A tryptophan juts from a loop of RsiV, the anti-sigma-V factor of Bacillales, offering its broad ring to a nanobody that also reaches neighbouring loops, a strand and a helix. Everything said here about structure and binding comes from computed predictions, not measurements.

The target sequence: MKVSFPLPVQTIRFQAEGVRVYAPAVSGLTDSNVQNKINQTIEMQTKTLMNEQGYPKQASNLEMTGSYEIKTNQRAVLSLCLRNYAYIQGHAHGLTIIRSLTANTATGRFYLLHELFKPGSEYVTKISELIRIQIKERELPLLEPFAGIWPDQEFYISDKALVIYFQAYEITPYYVGLPMFPIPVYTLHNLIEEKSPLGAMLAE

The starting nanobody: DVQLVESGGGLVQPGGSLRLSCAASESLYIRYMMAWYRQGPGEQRELVAVIFSGDITDYADSVKGRFTISRDNAKNMVYLLMSNLRPEDTAVYYCNRLFRSPWGQGTQVTVSS

Structure prediction before any mutation:
């Protein structure tokens, strides 16, 4: 039986007093061990994000809502964002954090940014340069001068773009939200590890 | 992988002060946003303080006014200055980026009369 893309996605709910968090689970893979590994990893990352933002601290002092977005579900690549908002009573405002996950659904392997590129490639320098150009062109307000990305900067894959993003307050004031920098995959062609999820996007 | 090294803990009397230090093997890892966490005996790790780009900070209510997070980008160091320490501040203290793993070994702070 052949795997059909996009994979079906079901919503899993994590609920408690003042807490409503939704996360994805995939189905339709022929290898049940790979499917379980993917879904267990997503569940673990969802619970980690909830824990980091105050759950299971006192529920009466915590309001938490979480959601997700599927960014890629094609070519055996699953890339998704988990978005989690938390407000703790007495704070000036809530805080939204995005955690992204990118996997090869044929193997169940999850990827860090450096694993998308050939060993020894200068992808950090190239991506940082492209982001710096976008910061200038978009006139983004910065809290301090942009120093570049670190080797495993947070990212997701959306269609034919690698999207590098930053958290609220990471490089811009709170009112800007979470700035995102789409980079067309073809601009990185020579740096990309062809067998990685990003390499899969180079094909027509 | 990034390696995180926490230091500066120790035994201190109530009302005392300590300064914790955090270094990372990747210099830009600590550049934009970093946090201190603590884990008391039998407790979950909890967020204590966070520092964002532009030195914007936030603190857990239990430490607000007593603890100060700071950063030295030239030295690639993050600090936690703890003042007016209380027995309930006894914990292993960890640094990391917000919502990131892996963790370092931490540094033990013990506040005892």
């Amino acid at each position: 039986m052949k795997v059909s893309f996009p994979l079906p996605v079901q919503t899993i709910r994590f609920q408690a007093e003042g807490v409503r968090v939704y996360a994805p689970a995939v189905s339709g893979l022929t290898d049940s061990n790979v499917q379980n590994k993917i879904n267990q990893t997503i569940e673990m990352q969802t619970k980690t994000l909830m824990n980091e933002q105050g759950y299971p601290k006192q529920a009466s002092n915590l309001e938490m809502t979480g959601s997700y977005e599927i960014k890629t579900n094609q070519r055996a690549v699953l890339s998704l964002c988990l978005r989690n908002y938390a407000y703790i009573q007495g704070h000036a405002h809530g805080l939204t954090i995005i955690r992204s996950l990118t996997a090869n659904t044929a193997t169940g392997r999850f990827y860090l940014l450096h694993e998308l590129f050939k060993p020894g490639s200068e992808y950090v320098t190239k991506i940082s340069e492209l982001i710096r150009i976008q910061i200038k062109e978009r006139e983004l307000p910065l809290l301090e001068p942009f120093a570049g990305i670190w080797p495993d900067q947070e990212f997701y894959i959306s269609d034919k773009a690698l999207v590098i993003y930053f958290q609220a307050y990471e490089i811009t004031p709170y009112y800007v939200g979470l700035p995102m920098f789409p980079i067309p995959v073809y601009t990185l062609h020579n740096l990309i590890e062809e067998k990685s999820p990003l390499g899969a996007m180079l094909a027509e | 992988d990034v390696q995180l090294v926490e230091s500066g803990g120790g035994l201190v009397q109530p009302g005392g002060s300590l300064r914790l230090s955090c270094a990372a093997s990747e210099s830009l890892y600590i550049r934009y946003m970093m946090a201190w966490y603590r884990q008391g005996p039998g407790e979950q790790r909890e967020l204590v303080a966070v520092i964002f780009s532009g030195d914007i900070t936030d603190y857990a209510d239990s430490v607000k006014g007593r603890f100060t997070i700071s950063r030295d980008n030239a030295k690639n160091m993050v600090y936690l200055l703890m003042s007016n320490l209380r027995p309930e501040d006894t914990a292993v203290y960890y640094c990391n980026r917000l919502f990131r793993s892996p963790w370092g070994q931490g540094t033990q702070v013990t506040v005892s009369s």

Residues are numbered sequentially along each chain, not by an antibody scheme. At the outset, the binder's Val2, Tyr29, Arg97 and Arg100 gather around that tryptophan, target Trp150, while CDR2 lies against target Leu143, Glu144 and Tyr169. All mutations are in the binder, and each variant is compared with the working design, the best one so far.

The M33R and L98F mutant should bind the target more avidly than the starting design. In CDR1, Met33 rests against target Gln167 and Glu170; Arg33 keeps the Glu170 contact and forms a salt bridge to target Glu52, a plausible gain on this acidic surface. In CDR3, Leu98 only grazes target Ile97, whereas Phe98 settles among target Glu52, Ile97, Arg99, Glu154 and Gln167. It takes over a backbone hydrogen bond to Arg99 from binder Phe99, and binder Tyr32 gains contact with target Phe146 and Phe166. Neither mutation can be credited alone, and both enter the working design.

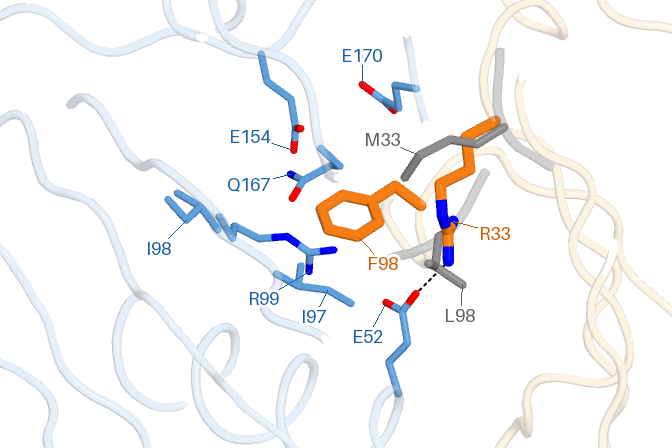
M33R and L98F, with old side chains in gray, new ones in orange, and target residues including Glu52, Ile97, Arg99 and Glu170 in blue. Here and below, any dashes link polar atoms that lie close in one sampled model; a bond that most other predictions lack is treated as absent in the text.

L28G with F98L is likely, relative to the working design, to be severely detrimental to binding. Leu28 of CDR1 lies along the target loop from Ala147 to Trp150, and glycine has no side chain to cover that stretch. The ring at binder position 98 goes too, and the variant cannot be placed reliably on the target. Lost loop coverage may be responsible, but the pair does not separate the effects.

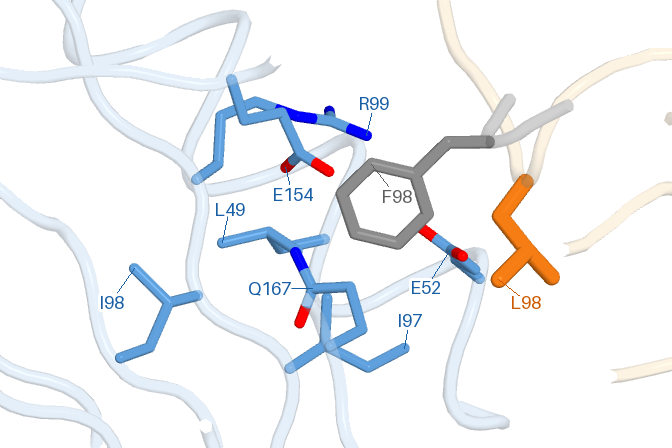
F98L among target Glu52, Ile97, Arg99, Glu154 and Gln167.

The R31L and G54A variant shows far poorer predicted binding. Arg31 of CDR1 only brushes target Glu144 and Ala147, while Gly54 of CDR2 hydrogen-bonds to Glu144 through its backbone. No dependable complex emerges, which these sparse contacts do not explain. One possibility is that a positive charge near the glutamate helps even without close contact.

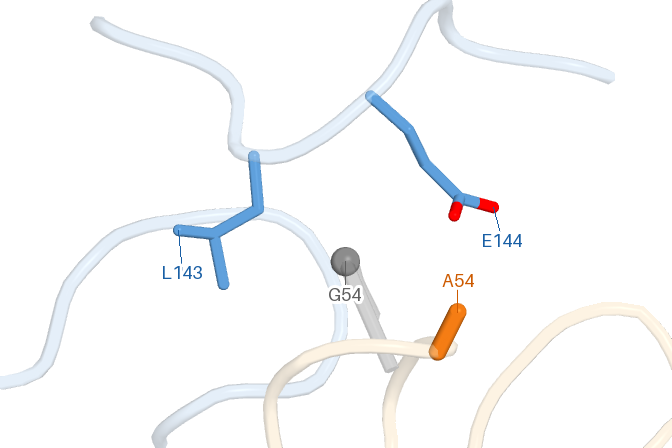
G54A beside target Leu143 and Glu144, with the variant laid onto the working design's pose.

Binding, given L28V and S53V, is predicted to drop sharply. The shorter Val28 reaches only Ala147 of the target loop. In CDR2, Ser53 makes hydrogen bonds to the backbone of target Tyr169 and Glu170; Val53 stays against target Leu143 and Glu144 but makes neither bond. Binder Tyr32 also loses both target phenylalanines. Valine may be too short at one position and, being branched and lacking a hydroxyl, poorly suited to the other.

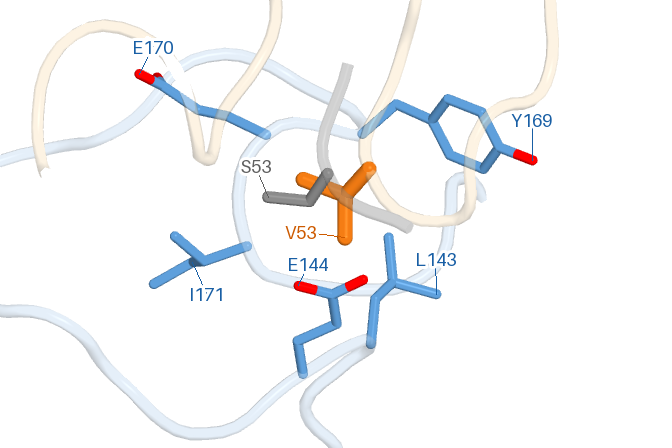
S53V near target Leu143, Glu144, Tyr169 and Glu170.

When it comes to R33Y with S53I, modelled binding gets much worse. Tyrosine cannot reproduce the salt bridge from binder Arg33 to target Glu52, and isoleucine puts a branched hydrocarbon where binder Ser53 meets the target backbone. Either loss could explain why the nanobody finds no convincing position.

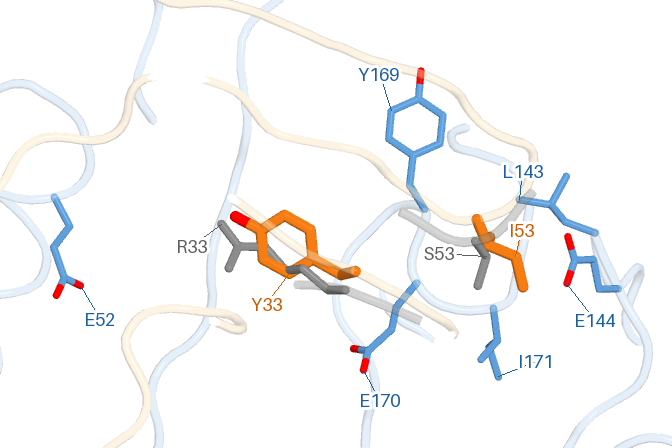
R33Y and S53I with target Glu52, Leu143, Tyr169 and Glu170.

The R31V and Y32M variant is expected to leave the nanobody far less able to bind. Tyr32 of CDR1 nestles against target Phe146, Phe166, Glu170 and Ile171 and hydrogen-bonds to the backbone of Ala147 and Gly148. Methionine is hydrophobic but offers neither ring nor hydroxyl. The variant's placement is uncertain, and losing the tyrosine seems the likelier cause, although binder Arg31 changes too.

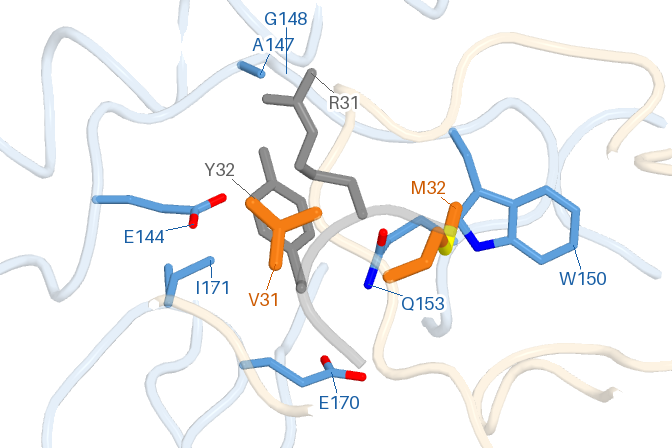
R31V and Y32M, overlaid on the working design's pose, near target Glu144, Ala147, Gly148 and Ile171.

The L28G and F52L mutant should bind much less avidly than the working design. Glycine again removes the side chain that covers the target's Trp150 loop. In CDR2, Phe52 leans on target Tyr169, a pairing of aromatic rings that leucine cannot copy. Both losses may matter, but the model is too uncertain to show new contacts.

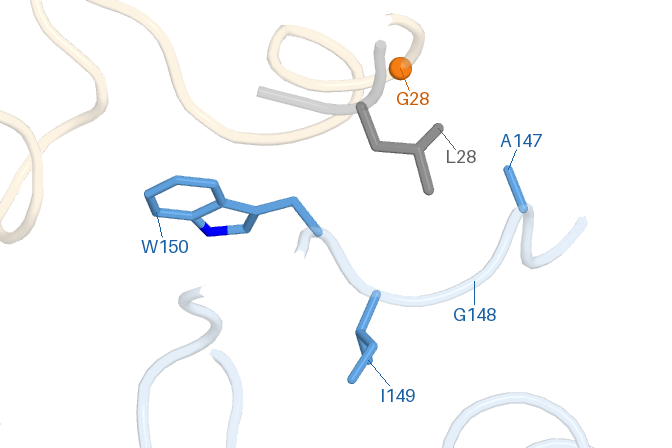
L28G beside target Ala147, Gly148, Ile149 and Trp150, with the variant superimposed on the working design's pose.

R33I with S53Y is likely to be highly detrimental to binding. Isoleucine removes the charge that pairs with target Glu52, and no trustworthy arrangement is found. Tyrosine retains a hydroxyl at binder position 53 but carries it at the end of a large ring, probably too far out to replace serine's bond to the backbone of target Glu170.

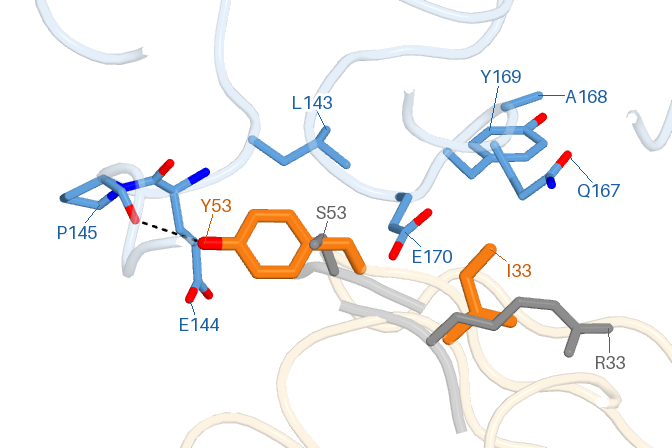
R33I and S53Y near target Leu143, Glu144, Gln167, Tyr169 and Glu170.

The F52L and F98L variant shows much poorer computed binding. Two binder rings become leucines, one facing target Tyr169 and the other the patch around target Ile97. Shrinking two separate contact areas at once may be too costly, but without a reliable complex the loss cannot be assigned to either.

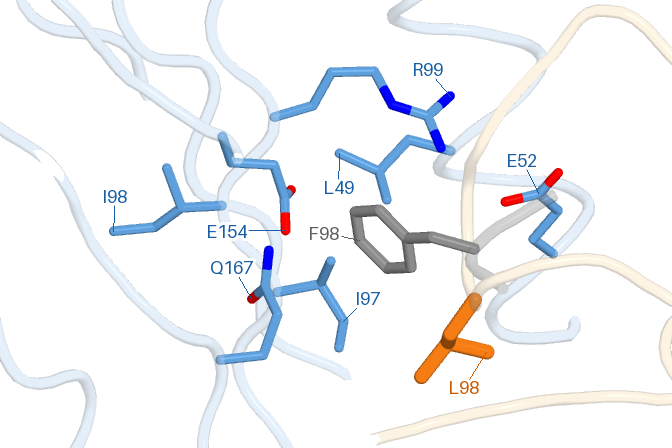
F98L with target Leu49, Glu52, Ile97, Arg99 and Gln167.

Given R97T and F99A, both in CDR3, binding is expected to drop steeply. Binder Arg97 lies against target Trp150 and forms a salt bridge with Glu170, whereas binder Phe99 touches only target Thr48. The variant has no well-defined docking. Threonine lacks both the reach and the charge of arginine, which makes R97T the stronger suspect.

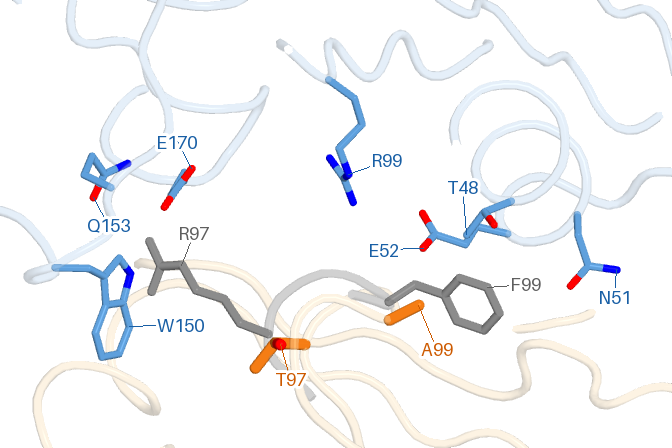
R97T and F99A with target Thr48, Glu52, Trp150 and Glu170.

Now, when it comes to F52Y with F99N, predicted binding gets better. Binder Tyr52 keeps the aromatic contact with target Tyr169. Binder Asn99 still touches target Thr48 and adds a hydrogen bond to target Glu52, which binder Phe98 no longer contacts. An amide plausibly suits this polar face of the helix better than a phenyl ring, though the tyrosine may contribute as well. Binder Asp1 also ceases to sit near the like-charged target Asp152. Both mutations join the working design.

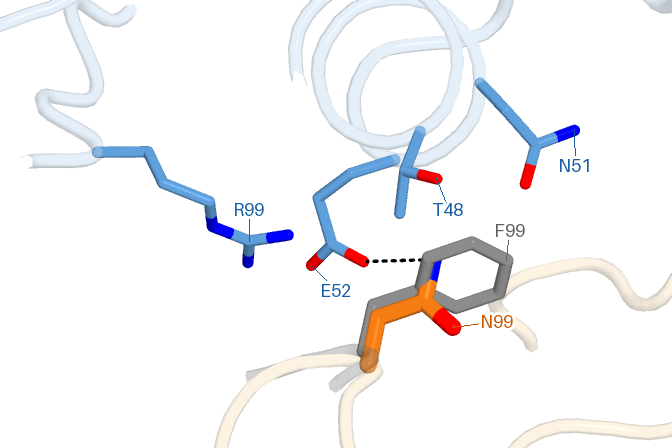
F99N beside target Thr48, Asn51, Glu52 and Arg99.

The G54A and F98L variant is predicted to leave the nanobody better able to bind. Ala54 preserves the backbone hydrogen bond to target Glu144. Leu98 gives up the ring's packing against target Arg99 and Glu154, but keeps Ile97, Gln167 and the backbone bond to Arg99, and touches Glu52. Next door, binder Asn99 gains hydrogen bonds to target Asn51 and the backbone of Thr48, perhaps because a smaller neighbour lets it settle against the helix.

Both mutations are carried forward. Each appears earlier in variants that fare badly, with different partners and before Tyr52 and Asn99 are in the binder, so a poor result for a pair need not condemn both its members.

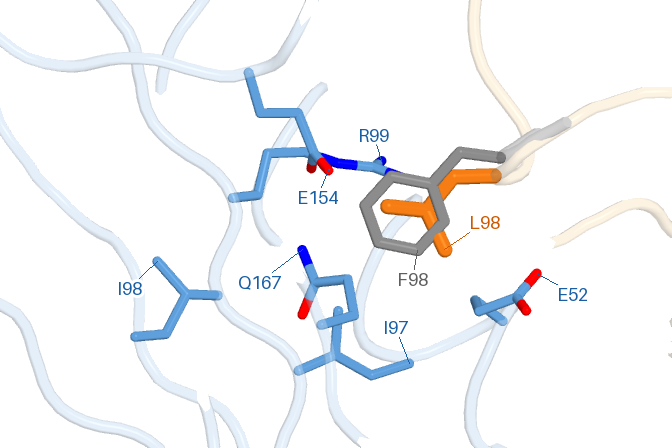
F98L amid target Glu52, Ile97, Arg99, Glu154 and Gln167.

The L98D and R100S mutant should bind less avidly than the working design. Asp98 touches only target Arg99, losing leucine's other contacts and its backbone hydrogen bond. Ser100 removes a positive charge from beside that same arginine, but unlike binder Arg100 it makes no consistent contact. Any relief of repulsion apparently fails to repay the lost packing.

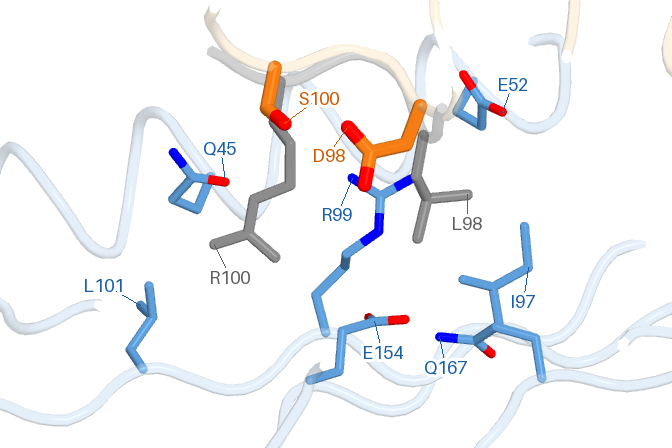
L98D and R100S near target Glu52, Ile97, Arg99 and Gln167.

L28F with S53P is likely to be very damaging to binding. Proline has neither serine's hydroxyl nor a backbone NH, and its rigidity may distort CDR2 where it bonds to target Tyr169 and Glu170. Phenylalanine may also fit the target's Trp150 loop less well than leucine. The modelled complex is too doubtful to distinguish these explanations.

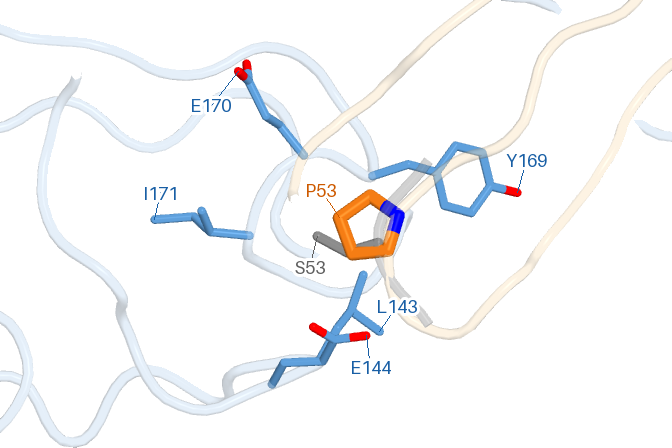
S53P beside target Leu143, Glu144, Tyr169 and Glu170.

The E26N and I56Y variant shows essentially unchanged predicted binding. In CDR1, Glu26 rests on target Pro151, while Asn26 only skims Pro151 and Trp150. In CDR2, Tyr56 keeps isoleucine's contact with target Tyr169 but loses Leu143, and binder Leu28 picks up target Ile149. These positions may be tolerant, or small effects may cancel. The working design stays as it is.

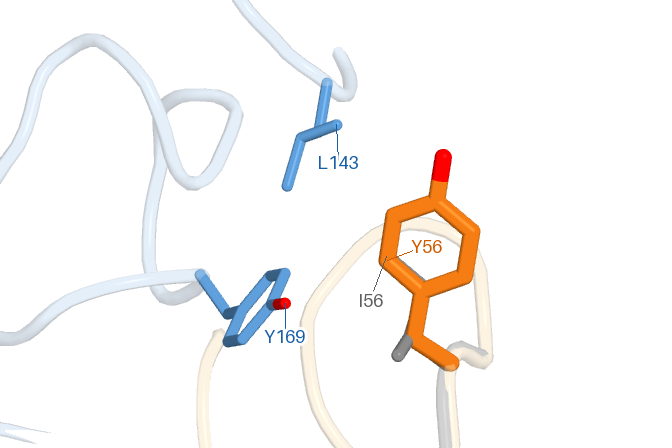
I56Y with target Leu143 and Tyr169.

Binding, given E26N and Y32S, drops greatly in the prediction. Serine keeps a hydroxyl but is probably too short to fill the space by target Phe146, Phe166 and Ile171 while bonding to the loop backbone, and no credible complex results. Since E26N also occurs in the preceding neutral variant, suspicion falls mainly on the loss of binder Tyr32.

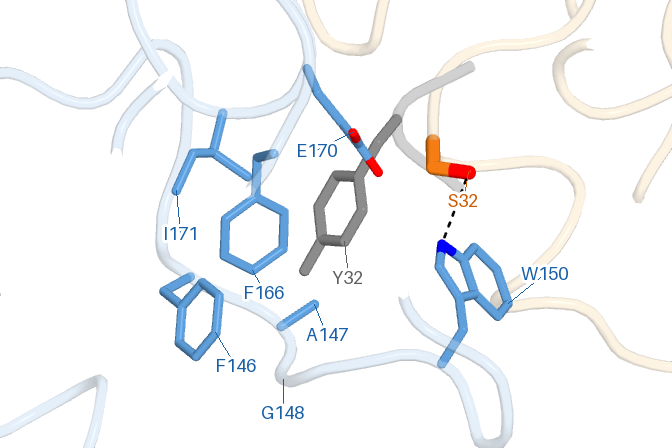
Y32S among target Phe146, Ala147, Gly148, Phe166 and Ile171.

With R31Q and L98G, computed binding gets far worse. Binder Arg31 makes only glancing contact with target Ala147, whereas Leu98 sits against target Glu52, Ile97 and Gln167. Glycine removes that side chain and may loosen CDR3, which could explain the variant's uncertain placement. A contribution from the lost arginine cannot be excluded.

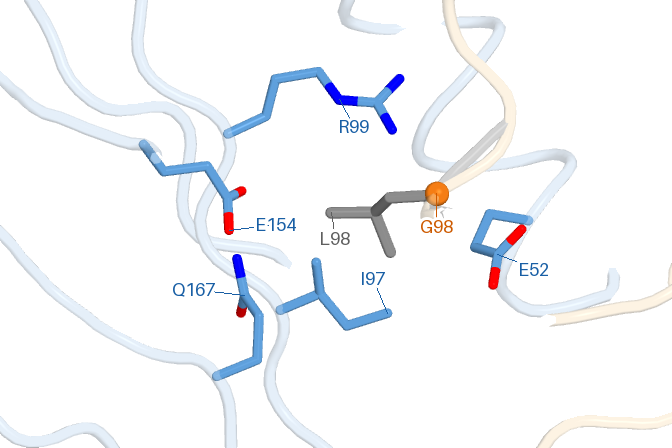
L98G near target Glu52, Ile97, Arg99 and Gln167, with the variant laid onto the working design's pose.

The best design overall carries M33R, F52Y, G54A and F99N, with position 98 back at its original leucine, and is predicted to bind far better than the start.

Its sequence: DVQLVESGGGLVQPGGSLRLSCAASESLYIRYRMAWYRQGPGEQRELVAVIYSADITDYADSVKGRFTISRDNAKNMVYLLMSNLRPEDTAVYYCNRLNRSPWGQGTQVTVSS

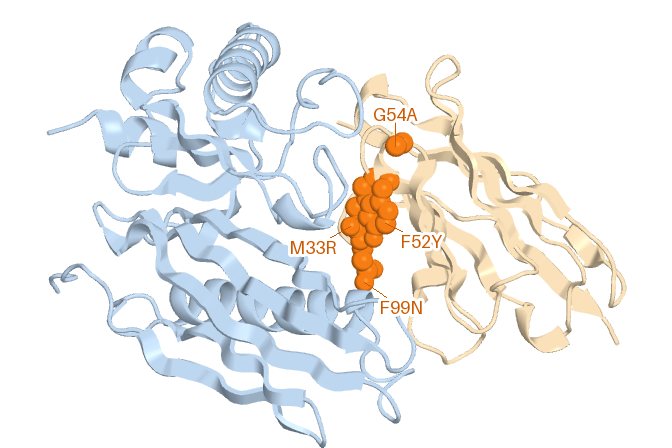
The whole final complex, with the target in pale blue, the binder in pale orange and side chains that differ from the start as orange spheres.

Against this target, the predictions favor a binder that combines fitted hydrophobic contacts with hydrogen bonds to exposed backbone. In CDR1, that means a leucine at 28 along the target's Trp150 loop and a tyrosine at 32, supplying both ring and hydroxyl. In CDR2, it means a small, polar serine at 53 and an aromatic residue at 52 against target Tyr169, with alanine accommodated at 54. Binder arginines at 33 and 97 answer target Glu52 and Glu170. CDR3 does best with a hydrophobic residue at 98, leucine or phenylalanine depending on its surroundings, and an asparagine at 99 bonding to the target helix.

In the final model the framework helps too, although no variant tests it: binder Tyr37 hydrogen-bonds to target Glu52, and binder Glu43 and Glu46 pair with target Lys57. Binder positions 26 and 56 look the most forgiving.

Because the mutations all come in pairs, advice on single positions remains an inference. With that caution, the predictions disfavor shortening the binder's Leu28, replacing Tyr32, putting bulk or proline at 53, leucine at 52, or aspartate or glycine at 98. They also argue against removing the arginines at 33 and 97, or even the lightly engaged Arg31, since every variant lacking it fares badly.